Student: The target is a GFA family protein: MITGSCHCQTVRFEISEEIRGFMHCHCQTCRKIHGTVYGSSALVRKTGFKVVAGEDSITAYESSPGKKRCFCARCGSHVYAYFDAKPEDIILRMGTLDGEPGVRAQAHIWVSQKAPWYEILDSLPCFDQHPDRR

The starting minibinder is: GRREQAELLREVRAVKRRIENSYLIHKADEEARPKLPELAELKAEIEAIEELVLREGATPAVRRRFRRLKERFKRINEPYLYRIMKEM

Co-folded model of the target and the binder:
Amino acid sequence: MITGSCHCQTVRFEISEEIRGFMHCHCQTCRKIHGTVYGSSALVRKTGFKVVAGEDSITAYESSPGKKRCFCARCGSHVYAYFDAKPEDIILRMGTLDGEPGVRAQAHIWVSQKAPWYEILDSLPCFDQHPDRR
Amino acid sequence: GRREQAELLREVRAVKRRIENSYLIHKADEEARPKLPELAELKAEIEAIEELVLREGATPAVRRRFRRLKERFKRINEPYLYRIMKEM
């Protein structure tokens, strides 16, 4: 079981199921939402994601129809996202974990929108948009 | 040469870590589990390739074997990535 939190510790959570689909997303929305050169997120089953403190401090921003990006209203830390149409999964922000998840990122996606002031130096596969589009 | 061997070994070890990670992720996903036997074969093969690089260096035969392994891994791993990206 792995724990995580926002920066101010108001929102705390536990992960009790395995983490999958771990990717680095370079799309403009991820760059803007996280204030970073890319976002790092993975899929977790909703049943394996438990907010143990500060649920009332979680605020959702709907970045596009049916996609909610959830952050701590006190400190601004983004914690997870989800699609209304797929409530069985959450998209976890991997920077919020307190410890080793036992998995690593598998790919860079949306590299067509990559910040030009950042250089990818790992050997992971890169996709312009989705794997099918390369 | 020693430089060519060290470079190949670094690349082989990077791919080995990616295969190991992919195995764990496939194991965690019920729909992906049918691929575990082939991923286990790739784990064994990359370990054998690593040993050959250490023992024999960066020979043409070892490089060909490594290239074929990378192609096999791509064919298993990319369909999983495509499926997951639809959910993100």
């Amino acid at each position: 079981m792995i724990t995580g939190s926002c920066h101010c510790q108001t929102v705390r959570f536990e992960i009790s199921e395995e983490i999958r689909g771990f990717m680095h997303c370079h799309c403009q929305t991820c760059r803007k939402i996280h204030g970073t050169v890319y976002g790092s997120s993975a899929l977790v089953r909703k049943t394996g994601f438990k907010v143990v403190a500060g649920e009332d401090s979680i605020t959702a921003y709907e970045s596009s129809p049916g996609k909610k990006r959830c952050f701590c209203a006190r400190c601004g830390s983004h914690v997870y996202a989800y699609f209304d149409a797929k409530p069985e999964d959450i998209i976890l922000r991997m920077g919020t974990l307190d410890g080793e998840p036992g998995v690593r990122a598998q790919a860079h996606i949306w590299v067509s929108q990559k910040a030009p002031w950042y250089e990818i130096l790992d050997s992971l596969p890169c996709f312009d948009q989705h794997p099918d589009r390369r | 040469g020693r430089r060519e061997q060290a470079e190949l070994l670094r690349e082989v070890r990077a791919v080995k870590r990616r295969i190991e990670n992919s195995y764990l992720i496939h194991k965690a996903d019920e729909e992906a589990r049918p691929k575990l036997p082939e991923l286990a074969e790739l784990k064994a093969e990359i370990e054998a390739i690593e040993e050959l690089v250490l023992r024999e260096g960066a020979t043409p035969a070892v490089r060909r074997r490594f290239r074929r392994l990378k192609e096999r891994f791509k064919r298993i791993n990319e369909p999983y990535l495509y499926r997951i990206m639809k959910e993100m």

Every structure and binding outcome here is a computational prediction rather than a measurement.

M88F changes the binder's last residue, whose contacts are unknown because the starting design has no reliable pose. Is predicted binding up, down, or flat?

Tutor: Up, by a lot. Phe88 nestles among target Met23, Ser41, Ala42, Leu43, Ile91 and Ile109, with a backbone hydrogen bond to target Lys67. The rigid ring probably helps anchor this design in a largely hydrophobic pocket. This variant becomes the template for further changes.

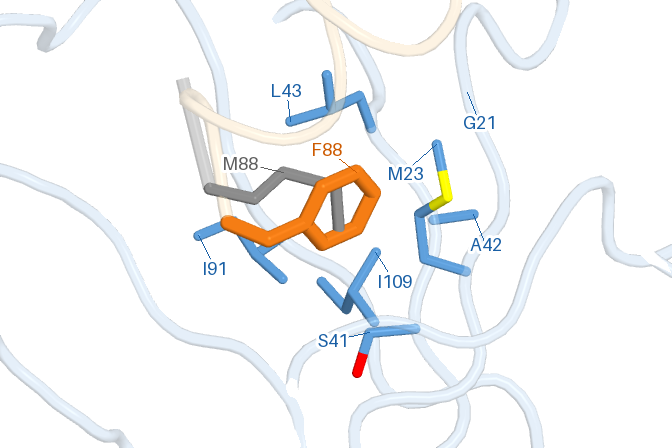
M88F near target Met23, Leu43 and Ile91, with the old side chain gray, the new one orange and target residues blue. These views use one predicted model apiece and draw its polar contacts as dashes; the text follows the consensus of the predictions, so the two can differ.

Student: In helix 3, Met85 touches target Ile109, Phe127 and Pro131. Binder Glu87 touches target Leu43, salt-bridges target Lys86 and lies near target Asp89. Is M85A+E87L predicted to bind more weakly or more strongly?

Tutor: More strongly, and both changes carry forward. Ala85 retains only target Pro131, while Leu87 rests against target Leu43 and Lys86. Removing a negative charge beside Asp89 may help, though neither change is isolated.

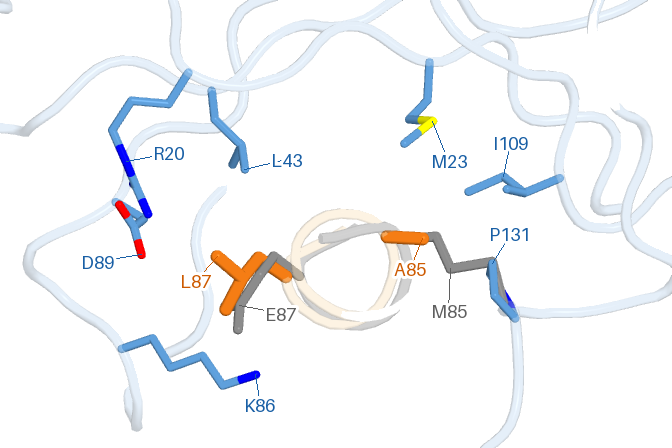
M85A+E87L with target Leu43, Lys86, Asp89 and Pro131.

Student: Binder Lys86 has a backbone hydrogen bond to target Lys86, and Phe88 fills its pocket. If we make K86W+F88L, do we lose affinity?

Tutor: Yes, predicted affinity falls sharply, and no dependable pose remains. Leucine may fit the pocket poorly, or tryptophan may be too bulky. The template stays.

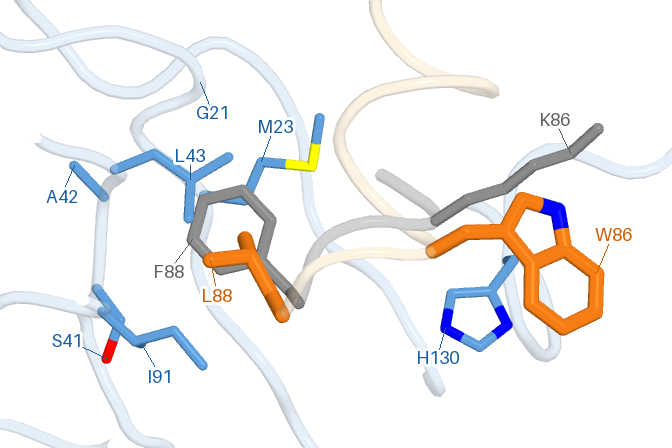
K86W+F88L with target Met23, Leu43, Ile91 and His130.

Student: I'm deciding whether to order L54E, in helix 2, where Leu54 makes no consistent target contact. Does it bind better or worse than the template?

Tutor: Neither, it's predicted to be about the same. Glu54 doesn't engage the target either, which probably explains why. The template keeps leucine.

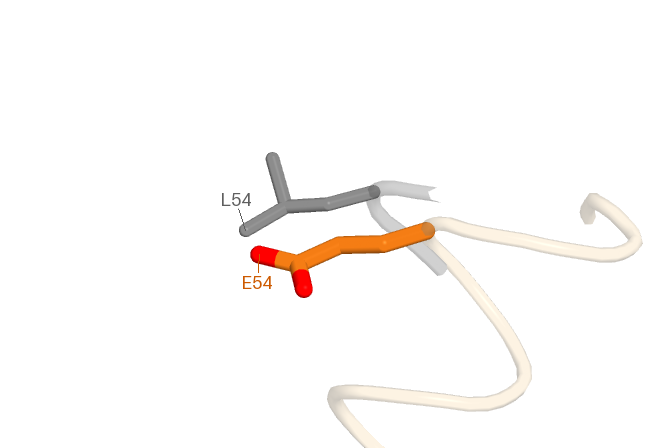
L54E, with no target residue close enough to draw.

Student: In helix 3, Leu81 lies against target Gln106 and Phe127, and Ala85 against target Pro131. Up, down, or flat after L81Y+A85L?

Tutor: Predicted binding is far down, with no trustworthy pose. Both side chains grow, so crowding is plausible, but either could be responsible.

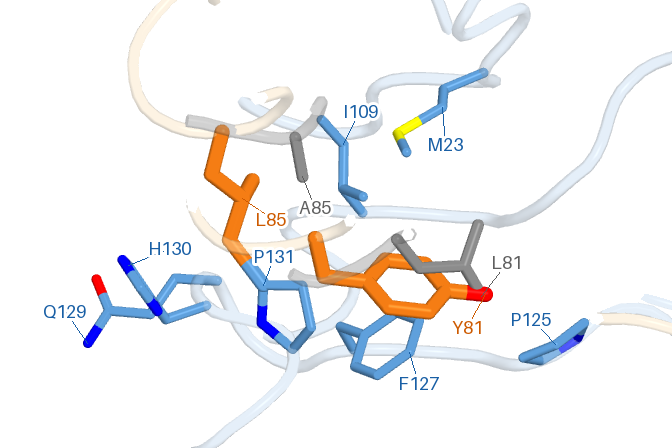
L81Y+A85L with target Ile109, Phe127 and Pro131.

Student: L81N+Y82V replaces that same leucine and its neighbor Tyr82, which touches target Phe127 and Pro131. Weaker or stronger?

Tutor: Much weaker in the prediction, and again the binder can't be placed reliably. Short, polar asparagine probably gives up leucine's hydrophobic contact, though valine may contribute.

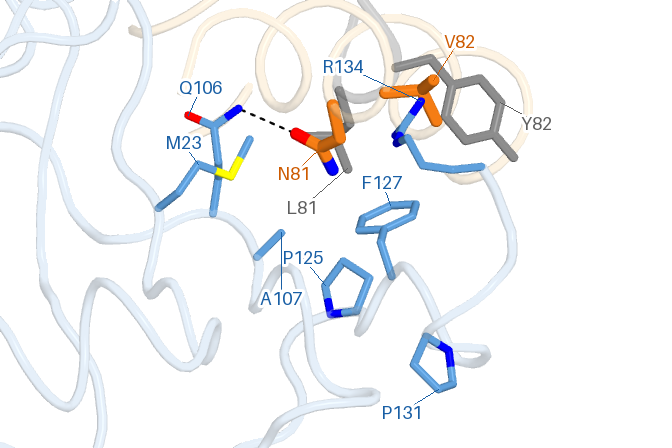
L81N+Y82V with target Gln106, Phe127 and Pro131.

Student: Ala14 and His26, in helix 1, have no lasting target contacts. Does A14T+H26F cost affinity?

Tutor: No, we gain predicted affinity, and this becomes the template. Thr14 only grazes target Ser123, and Phe26 has no steady partner. Binder Phe88 regains target Ile109, while binder Tyr82 and Ala85 lose target Pro131. These contacts don't explain the gain.

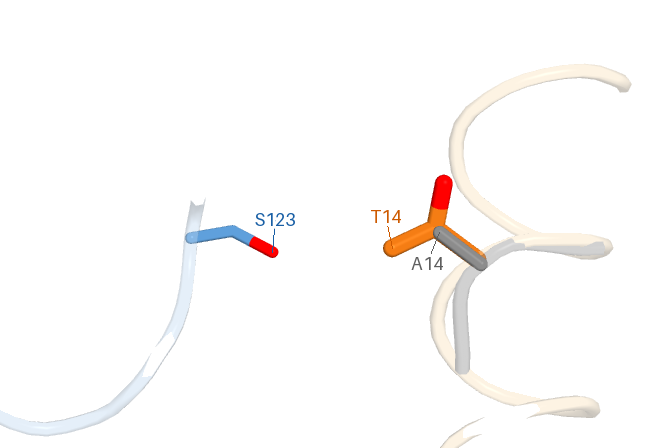
A14T beside target Ser123.

Student: Suppose I order Y80H+F88M. Tyr80, in helix 3, hydrogen-bonds to the backbone of target Arg20, and Phe88 occupies the pocket. Better or worse?

Tutor: Neither, modelled binding is similar, so the template stays. His80 hydrogen-bonds to target Gln106. Met88 keeps much of the pocket but misses target Ile91 and Ile109. Methionine may suffice in this setting, or histidine may offset a loss.

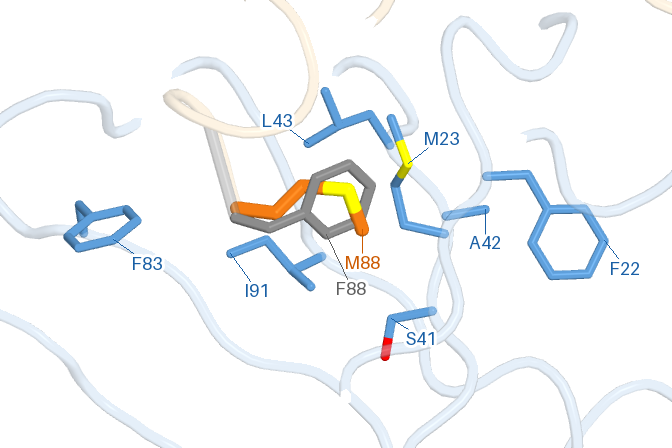
F88M among target Met23, Ala42, Leu43 and Ile91.

Student: Ile25, in helix 1, sits against target Arg20, Val103 and Gln106. Is binding up, down, or flat after I25Y?

Tutor: Down, as computed. Tyr25 additionally reaches target Ile19, Gly21 and Phe22 and hydrogen-bonds to the backbone of target Arg104. But target Arg20 loses its contact with binder Ala28 and its salt bridge with binder Asp29. The large ring may disrupt more than it adds.

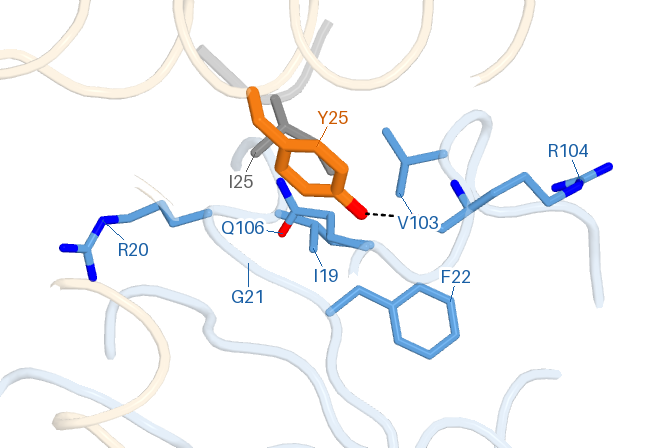
I25Y with target Arg20, Phe22, Val103 and Arg104.

Student: I25M+Y82R changes that isoleucine along with Tyr82, now touching only target Phe127. Weaker or stronger?

Tutor: Neither, by prediction, and the template is unchanged. Met25 adds target Ile19, Gly21 and Phe22, and Arg82 still meets target Phe127. Flexible methionine seems to fit without disturbing the nearby salt bridge.

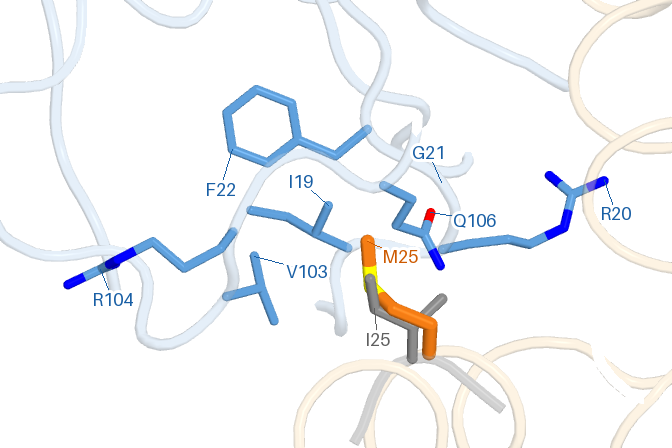
I25M with target Ile19, Arg20, Phe22 and Val103.

Student: Asp29, in a binder loop, makes that bridge to target Arg20, and Ile84, in helix 3, touches target Met23 and Leu43. Do we lose affinity with D29E+I84L?

Tutor: Yes, expected affinity falls steeply. Glu29 keeps the bridge, but Leu84 trades target Leu43 for Gly21. Binder Arg18 and Ala28 also lose target Pro125 and Arg20, respectively. Both changes preserve chemistry, so length or branching probably matters at one or both sites.

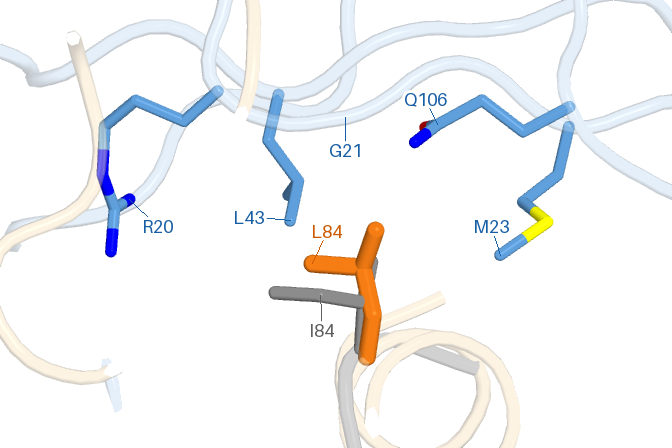
I84L with target Gly21, Met23 and Leu43.

Student: I'm considering L24H+L87M. Leu24, in helix 1, touches target Val103, and Leu87 touches target Leu43 and Lys86. Better or worse than the template?

Tutor: Worse; predicted binding drops. His24 only brushes target Gly102 and Val103, and Met87 keeps target Leu43 but loses target Lys86. Looser packing at either site could be the cause.

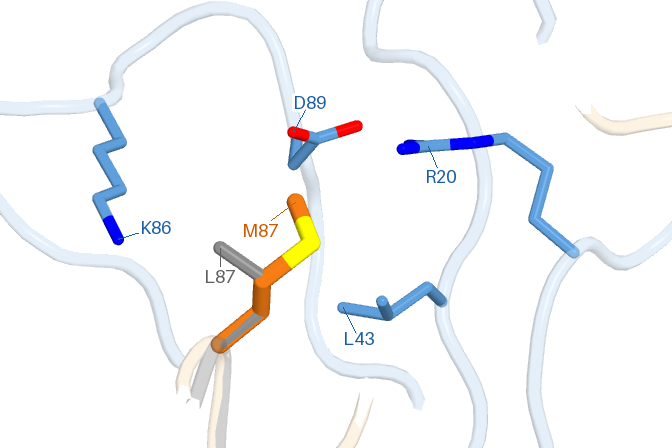
L87M with target Leu43, Lys86 and Asp89.

Student: L87V alone shortens the leucine lying against target Leu43 and Lys86. Up, down, or flat?

Tutor: Modelled binding is down. Val87 touches target Leu43 and Asp89 but not Lys86, although binder Ala85 gains a backbone hydrogen bond to target His130. As with methionine, the lost lysine contact suggests leucine's shape fits better.

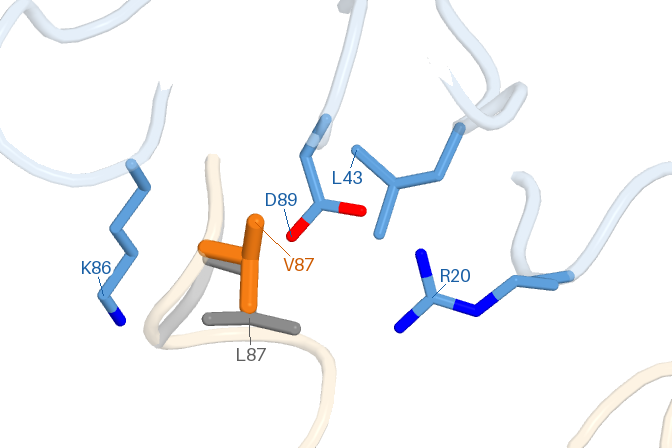
L87V with target Leu43, Lys86 and Asp89.

Student: Binder Leu81 now contacts target Gln106, Pro125 and Phe127. Weaker or stronger with L81Q?

Tutor: Predicted binding is far weaker, with no credible pose. This isolated change suggests that the target's proline and phenylalanine rings need a nonpolar partner here.

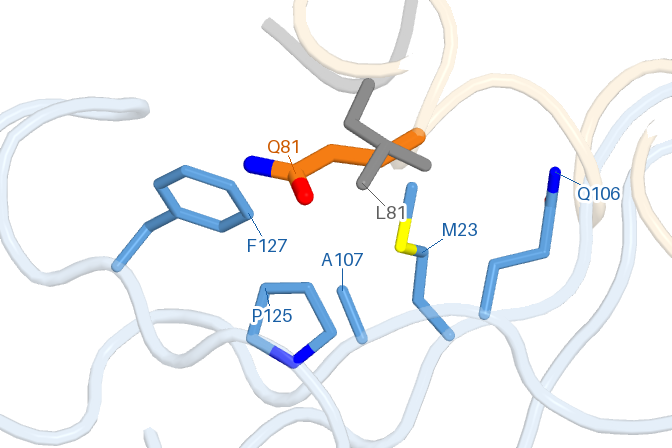
L81Q, laid onto the earlier design's pose, near target Gln106, Pro125 and Phe127.

Student: Binder Thr14 skims target Ser123, and Tyr82 touches target Phe127. If we make T14Y+Y82V, do we lose affinity?

Tutor: No, predicted affinity is kept, and the template stays. Tyr14 leans on target Ser123, and Val82 shifts to target Pro131. Valine seems tolerable, which points toward asparagine as the trouble in L81N+Y82V.

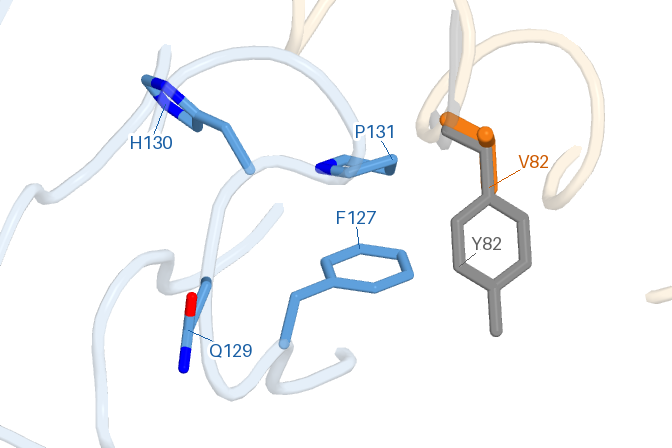
Y82V with target Phe127 and Pro131.

Student: What about ordering Y80H+Y82E? Binder Tyr80 bonds to the backbone of target Arg20, and Tyr82 meets target Phe127. Better or worse?

Tutor: Better; predicted binding improves, making this the template. His80 hydrogen-bonds to target Gln106, and Glu82 touches target Pro131. Binder Phe88 picks up target Phe22, and the backbone bond between the two chains' Lys86 residues returns. The helix may seat better, but neither change can take sole credit.

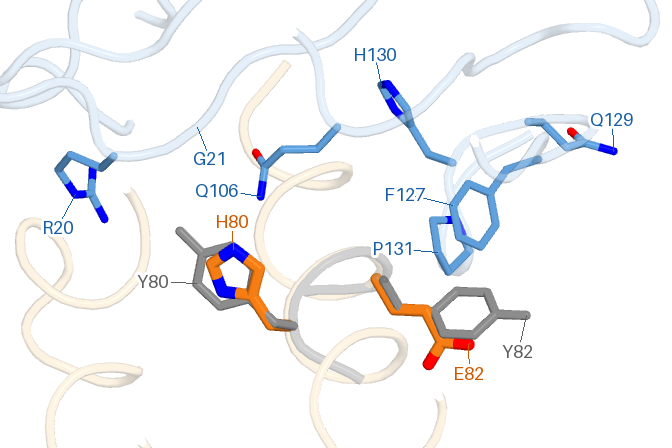
Y80H+Y82E with target Arg20, Gln106, Phe127 and Pro131.

Student: D29S removes the binder's charge opposite target Arg20. Up, down, or flat?

Tutor: Computed binding is down. Ser29 finds no stable partner, and the hydrogen bonds from binder His80 and Lys86 disappear too. The salt bridge probably helps position the wider interface.

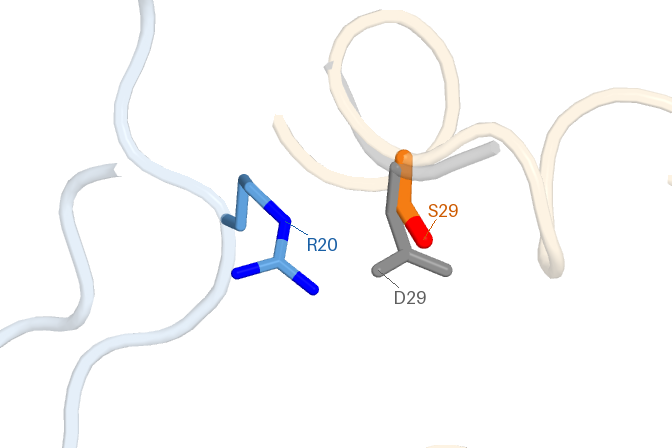
D29S beside target Arg20.

Student: In helix 1, Thr14 grazes target Ser123, while Asn21 touches target Arg104 and hydrogen-bonds to its backbone. Weaker or stronger with T14S+N21Q?

Tutor: Much weaker, by prediction. Yet Ser14 hydrogen-bonds to target Ser123, and Gln21 keeps asparagine's interactions while adding target Val103. The contacts don't account for the drop, and the two changes can't be separated.

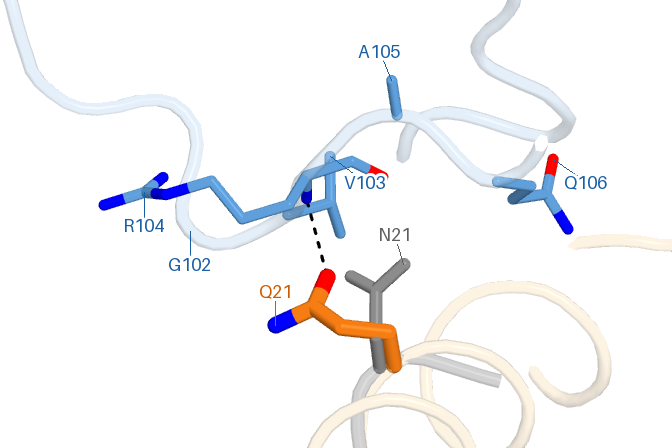
N21Q with target Val103 and Arg104.

Student: Which design comes out best overall?

Tutor: The one carrying A14T+H26F+Y80H+Y82E+M85A+E87L+F88's original change, M88F. It has a confidently modelled interface and is predicted to bind far better than the start: GRREQAELLREVRTVKRRIENSYLIFKADEEARPKLPELAELKAEIEAIEELVLREGATPAVRRRFRRLKERFKRINEPHLERIAKLF

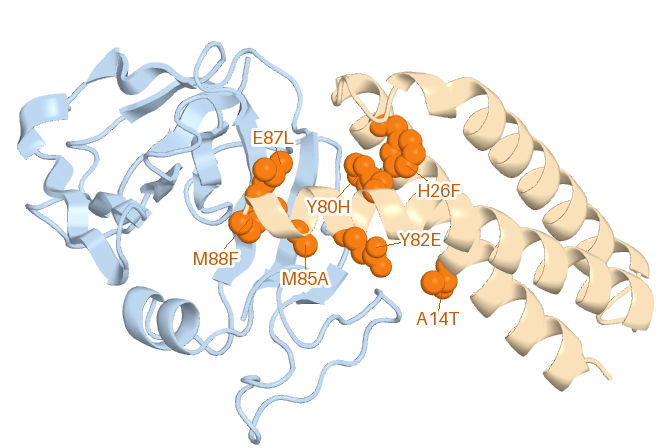
The final complex, with the target pale blue, the binder pale orange and side chains that differ from the start as orange spheres.

Student: So what does this target want from a binder?

Tutor: The predictions favor a closely fitted hydrophobic end to the binder. That means Phe88 in the pocket around target Met23, Leu43 and Ile91, Leu87 against target Leu43 and Lys86, and Leu81 against target Pro125 and Phe127. Ile84 and a small Ala85 look preferable, and His80 with Glu82 helps, though that evidence comes from paired changes.

Along helix 1 and the following loop, they favor Asp29 opposite target Arg20, isoleucine or methionine at 25, and, less certainly, Asn21 and Leu24. Binder positions 14, 54 and 82 appear more tolerant.

They argue against polar side chains at binder position 81, tyrosine at 25, valine at 87, and losing the charge at 29. Extra contacts and conservative substitutions are no guarantee of better predicted binding.